# Designing a minibinder for a DUF3052 family protein

The target is a DUF3052 family protein from Acidobacteriota.

Target sequence: MPTAKPISKKPASKTPAKPAHKVYNTPLPKKLGIAEEMQVALIAAPDGFEESLGELPPGVIFSTSVGSSTGLALCFVRSLSDLAATLDLLVLRLPRQTHFWIIYPKRAGRYKVDFNENHVRDSGLAAGFVDYKVCSVDNDWSALKFSRRKT

Starting binder: MKKTYVVLLPSSGYEGYYPGEPKGIVRVKAEVEEDADIDEIVDAILDTVHPDIEVESVWGSLKRPVDIDDPEELEKFREYLEEKVRELLQ

Modelled complex:
């Protein structure tokens, strides 16, 4: 009977003769591109998300809406209908030079949904955006970063 | 003595496009000691691209962004970069 769930990733339990490679552990606000004095739109964020970011650059302001001063949007989606509505909002309201993240549940996380990263990518592409960055937000959420497609 | 390598990497974004440059390509300069080995050249490339340059890598037949902060994705991207550096050194 095959083991369905390995205990954990244990790279340190292997001892090959090769040297250790550099690893990166960039703090989440930096991975997301949150910058000094930025207005960040949080759309449908879970309770406590703002606090979970930890230390922020000085002058960061959060809003629950997208507007002309939005420097970055962080958009949580929990269904294909959320995704569609969110992309429609961003097409209409987000400044053309402003980038955004679609943040969606991980397959291994607590929130079970019937869509995945490919659905997020395909929907963003169809709406006129292009994905160019990915990161893990936490154990429950992954994120895919988009900009507008240039013509 | 230092030596500079210029590596062309795929990029999914259009923000790096300039007149005369191919779309979807970013130019990465890595400066290393002249006696640097392949791992040191690869590390210099990674330090240049992270976190400021978004790159697209071929993951099998798929193109998607690489999460350099994910150890498994980083290791696969490192293998890709080793092949690119070996080609430059031939």

None of these binders has been made or tested, so all structures and effects on binding are predictions.

## The binder's loops and helices

Problem: Do the binder mutations His50Tyr and Pro65Ala cost the starting design any predicted binding?

Solution: Yes, predicted binding drops. Both are loop positions, where tyrosine adds bulk and alanine removes proline's rigidity. Neither design has a reliable placement on the target, so contacts cannot explain the drop. The start remains the working design.

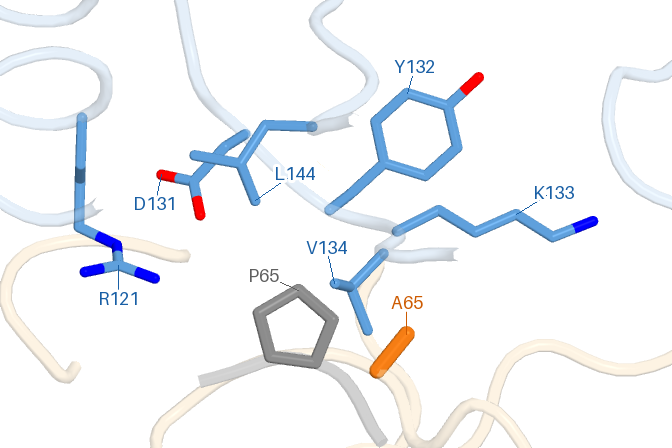
Pro65Ala with the target's Arg121, Asp131, Tyr132, Lys133, Val134 and Leu144; close-ups show old side chains in gray, new ones in orange and target residues in blue. Throughout, dashed lines are the polar contacts of just the one model drawn; the text goes by what most predictions agree on, which may be fewer bonds.

Problem: After Glu75Ala, in the binder's second helix, does predicted binding go down?

Solution: No, it stays about level. Alanine removes a charge and generally suits a helix, but the placement remains uncertain, so little can be learned about this position. The mutation is not kept.

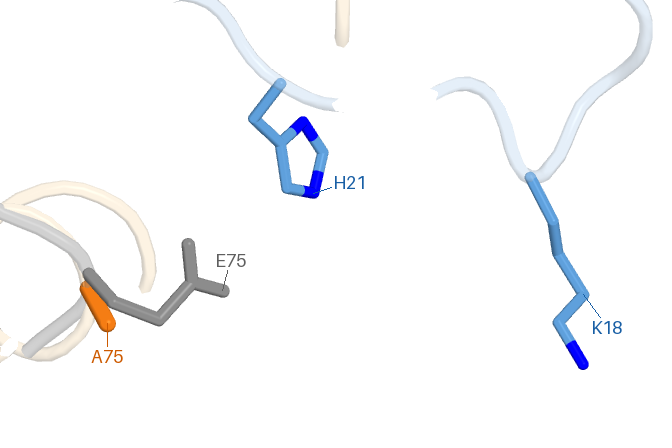
Glu75Ala with the target's Lys18 and His21.

Problem: Relative to the working design, would Asp43Glu and Asp69Thr be expected to raise or lower binding?

Solution: Lower it, most likely. One lengthens an acid in the first helix, and the other removes a charge from a loop. There are still no trustworthy contacts to explain the result, and the pair is dropped.

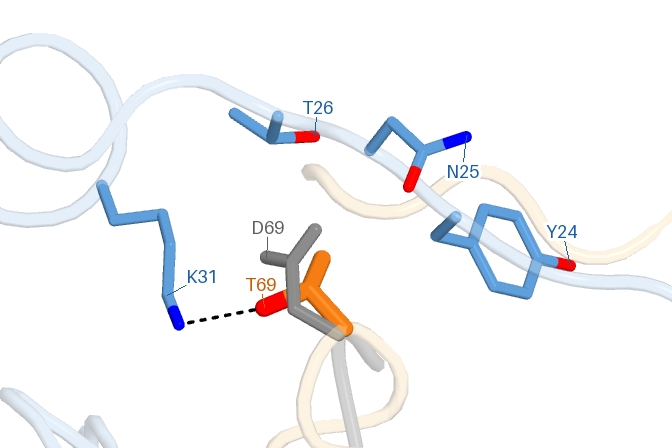
Asp69Thr with the target's Tyr24, Asn25, Thr26 and Lys31.

## The loops around binder positions 14, 21 and 54

Problem: Does Glu54Pro cost anything in predicted binding?

Solution: Yes, some is lost. Proline removes this loop residue's charge and backbone NH and restricts its shape. Any of these could matter, but the binder still has no dependable pose. Glu54 stays.

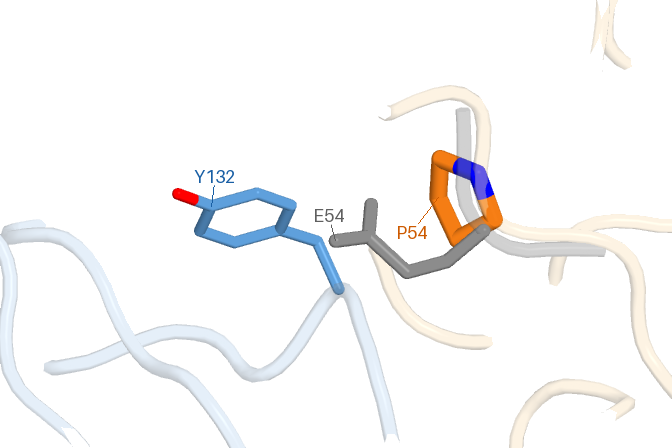
Glu54Pro with the target's Tyr132, the old binder laid onto the new pose.

Problem: After Tyr14Pro, is binding predicted to fall?

Solution: No, it rises sharply instead. The design with Tyr14 has no settled pose, whereas Pro14 rests against the target's His99 and Tyr132. Proline's compact ring suits aromatic neighbors, and it may also stiffen the loop into a shape that fits. This candidate becomes the working design.

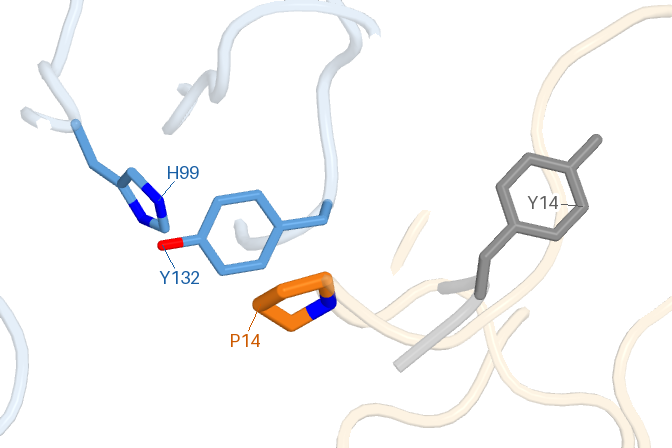
Tyr14Pro with the target's His99 and Tyr132, the old binder laid onto the new pose.

Problem: Would Glu21Gln with Glu54Thr be expected to strengthen or weaken binding?

Solution: Weaken it, most likely. Glu21 forms a salt bridge with the target's Arg149, while neutral Gln21 makes no lasting contact. Glu54 lies against the target's Tyr132 and Lys133 and pairs with the lysine's charge, while Thr54 only grazes them. The binder's Arg64 gains contact with the target's Glu117. The lost charge pairs may contribute, but the mutations cannot be judged separately, and the candidate is set aside.

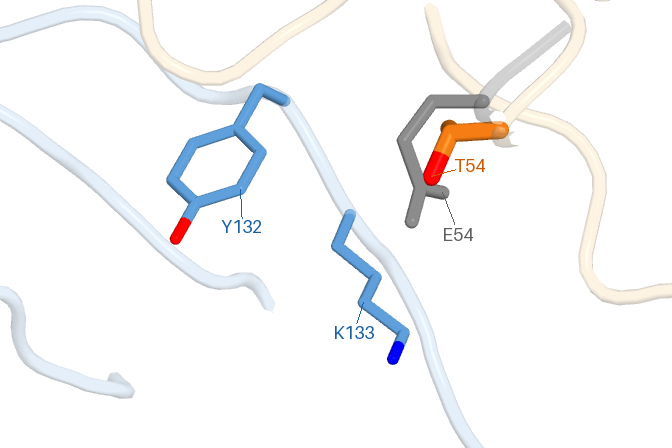
Glu54Thr with the target's Tyr132 and Lys133.

## The binder's second strand and surrounding positions

Problem: Does Val26Ala, in the binder's second strand, carry a cost in modelled binding?

Solution: Yes, modelled binding falls. Neither side chain has a steady contact with the target. Elsewhere, the binder's His50 gains contact with the target's Thr26, and Pro14 loses the target's Tyr132. Valine favors strands, so it may support the fold that positions the loops. It is retained.

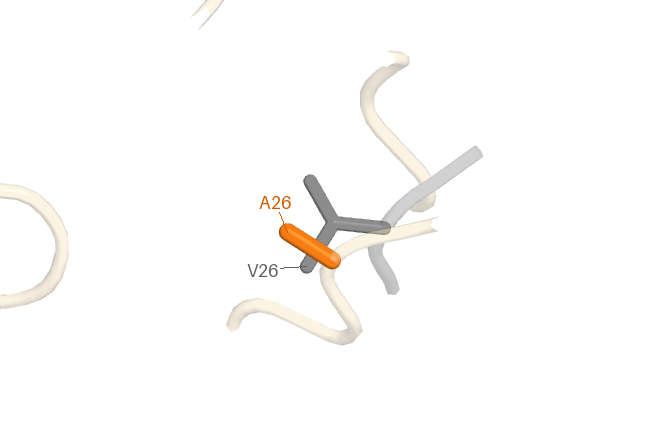
Val26Ala, with no target residue close enough to draw.

Problem: After the loop mutations Ser11Ala and Glu21Gln, does predicted binding go down?

Solution: Yes, it goes down. Position 11 has no regular contact either way, and Gln21 again gives up the salt bridge to the target's Arg149. The pose shifts: the binder's Ser12 and Glu56 meet the target's Tyr132, and Asp52 pairs with the target's Lys30, while Glu54 stops packing against the target's Lys133. The new contacts apparently do not compensate, and neither mutation is kept.

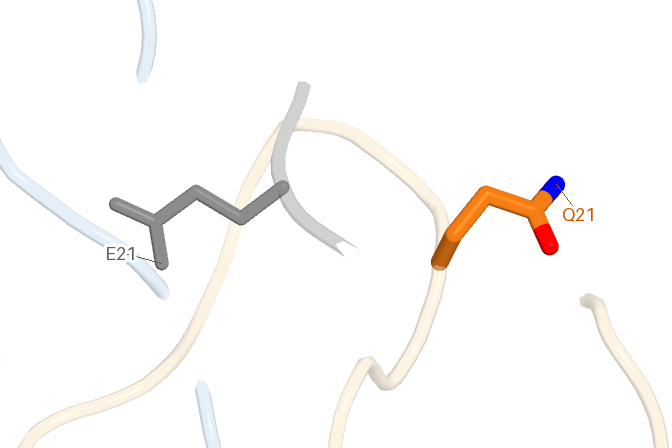
Glu21Gln, the old binder laid onto the new pose, with no target residue near enough to show.

Problem: Relative to the working design, would Glu54Thr and Phe77Tyr be expected to raise or lower binding?

Solution: Raise it, most likely by a large margin. Position 54 gives up its salt bridge and packing with the target's Lys133, but Thr54 hydrogen-bonds to the backbone of the target's Tyr132 and packs against that residue. A short hydroxyl side chain suits such a close approach. The binder's Asp43 also gains contact with the target's Lys22, and Pro51 gains a backbone hydrogen bond to the target's Lys133.

Position 77, in the second helix, has no steady target contact before or after. Since Thr54 fared worse alongside Gln21, its effect may depend on context, and neither mutation can take sole credit. Both join Pro14 in the working design.

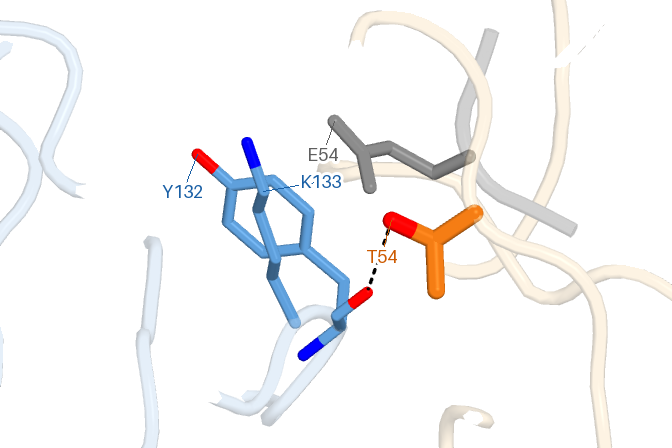
Glu54Thr with the target's Tyr132 and Lys133.

Problem: In this new background, does Val26Ala cost any predicted binding?

Solution: Yes, it does here too. The position still makes no steady contact, but the binder's Asp39 loses its salt bridge with the target's Lys18. A different contact suffers this time, which fits an indirect, structural role for valine. Val26 stays.

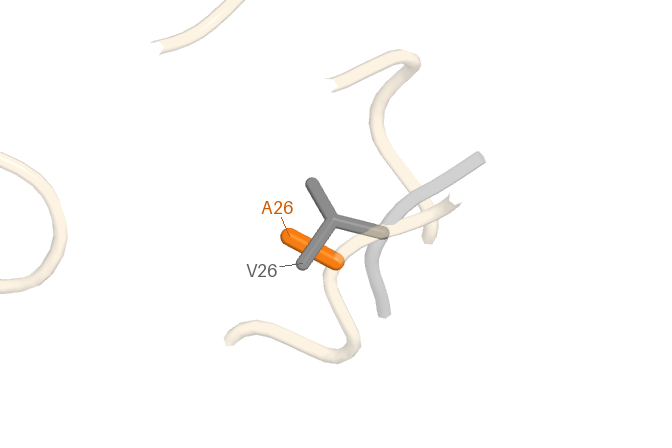
Val26Ala, with no target residue within drawing range.

Problem: After Gly13Val, does computed binding decline?

Solution: Yes, steeply. Gly13, next to Pro14 in the loop, brushes the target's Tyr132, and with valine the binder no longer has a reliable pose. The branched side chain may crowd the site, or the loop may need a backbone shape that glycine adopts more easily. Glycine is retained.

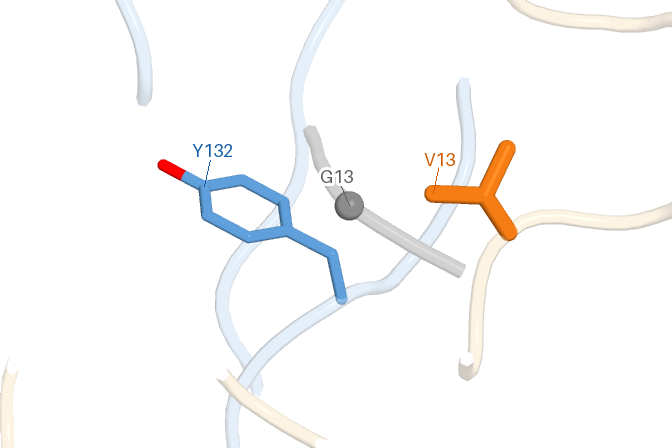
Gly13Val with the target's Tyr132, the variant laid onto the earlier design's pose.

Problem: Would combining Glu21Gln and Val26Ala be expected to raise or lower binding?

Solution: Lower it greatly, most likely. Neither position has a lasting target contact before or after, as Glu21 no longer pairs with the target's Arg149 in the working design. Yet the binder's Asp43 and Arg78 lose their contacts with the target's Lys22, and Pro51 loses its hydrogen bond to the target's Lys133. The drop exceeds that for Val26Ala alone, suggesting that Glu21 also matters indirectly. The pair is discarded.

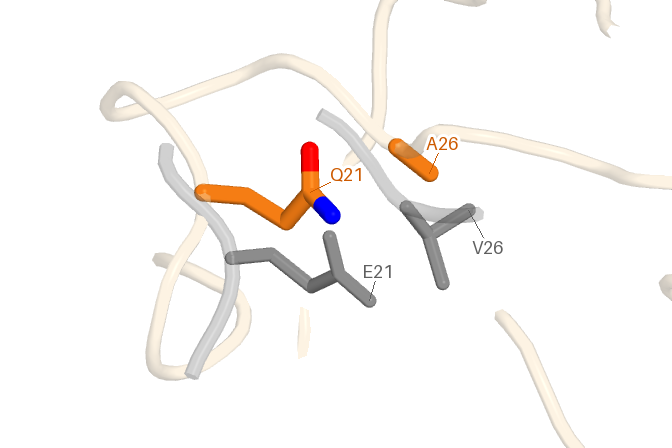
Glu21Gln and Val26Ala, with no target residue close enough to draw.

## The binder's helices and the loop at position 20

Problem: Does Glu75Asp cost anything in predicted binding?

Solution: Yes, predicted binding is reduced. Glu75 hydrogen-bonds to the target's His21, whereas Asp75 makes no steady contact. Aspartate keeps the charge but is one carbon shorter, so reach probably matters. Alanine made little difference here earlier, but that design had no settled pose. Glu75 stays.

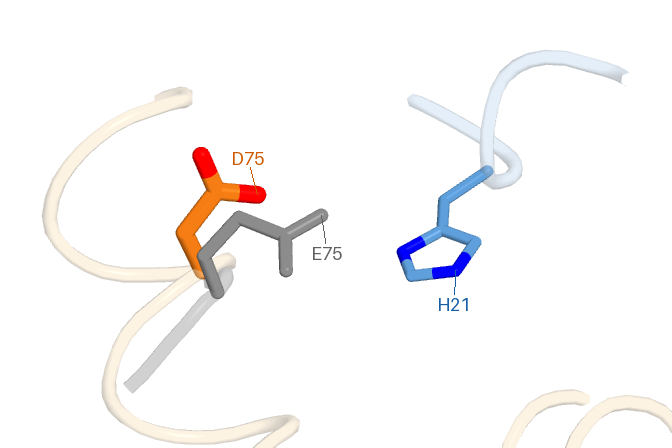
Glu75Asp with the target's His21.

Problem: After Gly20Lys and Glu21Gln, is binding predicted to go down?

Solution: Yes, it goes down. Neither loop position holds a target contact in either design, but the binder's Thr54 and Arg78 lose their hydrogen bonds to the backbone of the target's Tyr132 and Lys22, respectively. Replacing glycine and making the loop more positive might disturb the binder's placement, though the contacts do not show how. The working design is unchanged.

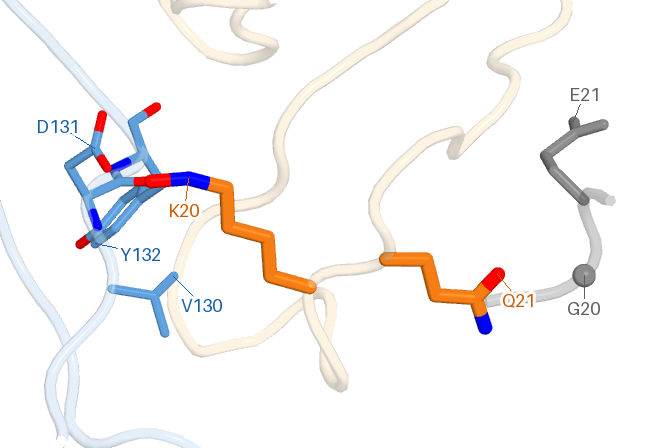
Gly20Lys and Glu21Gln with the target's Val130, Asp131 and Tyr132, the old binder laid onto the new pose.

Problem: Relative to the working design, would Asp39Thr and Arg78Glu be expected to raise or lower binding?

Solution: Lower it, most likely by a great deal. Asp39, in the first helix, forms a salt bridge with the target's Lys18. Arg78, in the second, lies against the target's His21 and hydrogen-bonds to the backbone of its Lys22. The candidate has no dependable pose. Threonine lacks the charge, and glutamate cannot donate hydrogen bonds as arginine does, so either mutation could be responsible. Neither is kept.

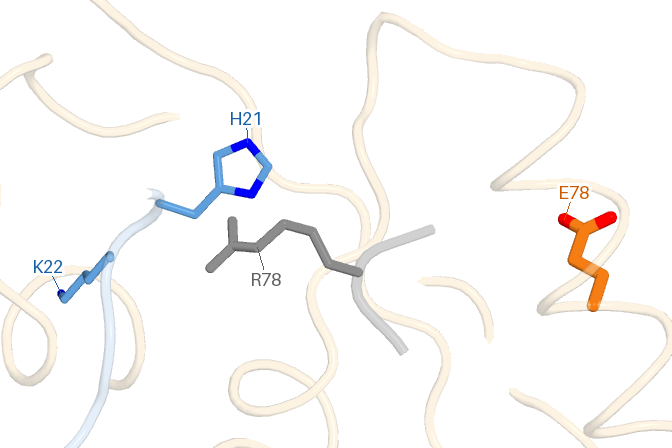
Arg78Glu with the target's His21 and Lys22, the variant laid onto the earlier design's pose.

## The interface as a whole

The best design carries Tyr14Pro, Glu54Thr and Phe77Tyr. It has a confidently modelled interface and is predicted to bind far better than the start.

Final binder: MKKTYVVLLPSSGPEGYYPGEPKGIVRVKAEVEEDADIDEIVDAILDTVHPDITVESVWGSLKRPVDIDDPEELEKYREYLEEKVRELLQ

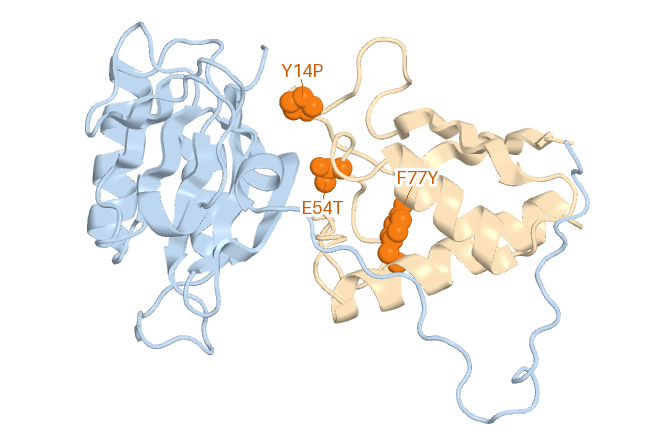
The whole final complex, with the target pale blue, the binder pale orange and side chains that differ from the start as orange spheres.

Along the target's strand from Tyr132 to Val134, the predictions favor compact binder residues. Pro14, Thr54 and Pro65 surround the target's Tyr132, with backbone hydrogen bonds from Pro14 to the target's Ser147 and from Pro51 to its Lys133. Thr54 is favored in the company of Tyr77.

Along the target's loop from Lys18 to Thr26, they favor acids facing the lysines: binder Asp39 for Lys18 and Asp47 for Lys22. The binder's Leu46, His50, Ile68 and Leu74 pack around the target's Tyr24, and Asp69 hydrogen-bonds to its Asn25 and Thr26. The long polar side chains of Glu75 and Arg78 reach the target's His21. Elsewhere, binder Glu15 pairs with the target's Lys150, and Arg64 with its Glu117, despite the like charge of its nearby Arg121. Most of these contacts are not probed individually.

The predictions argue against valine at binder position 13, a shorter acid at 75, and changing the charges at 39 and 78 together. They also favor keeping Val26 and probably Glu21, although neither has a steady target contact in the final model.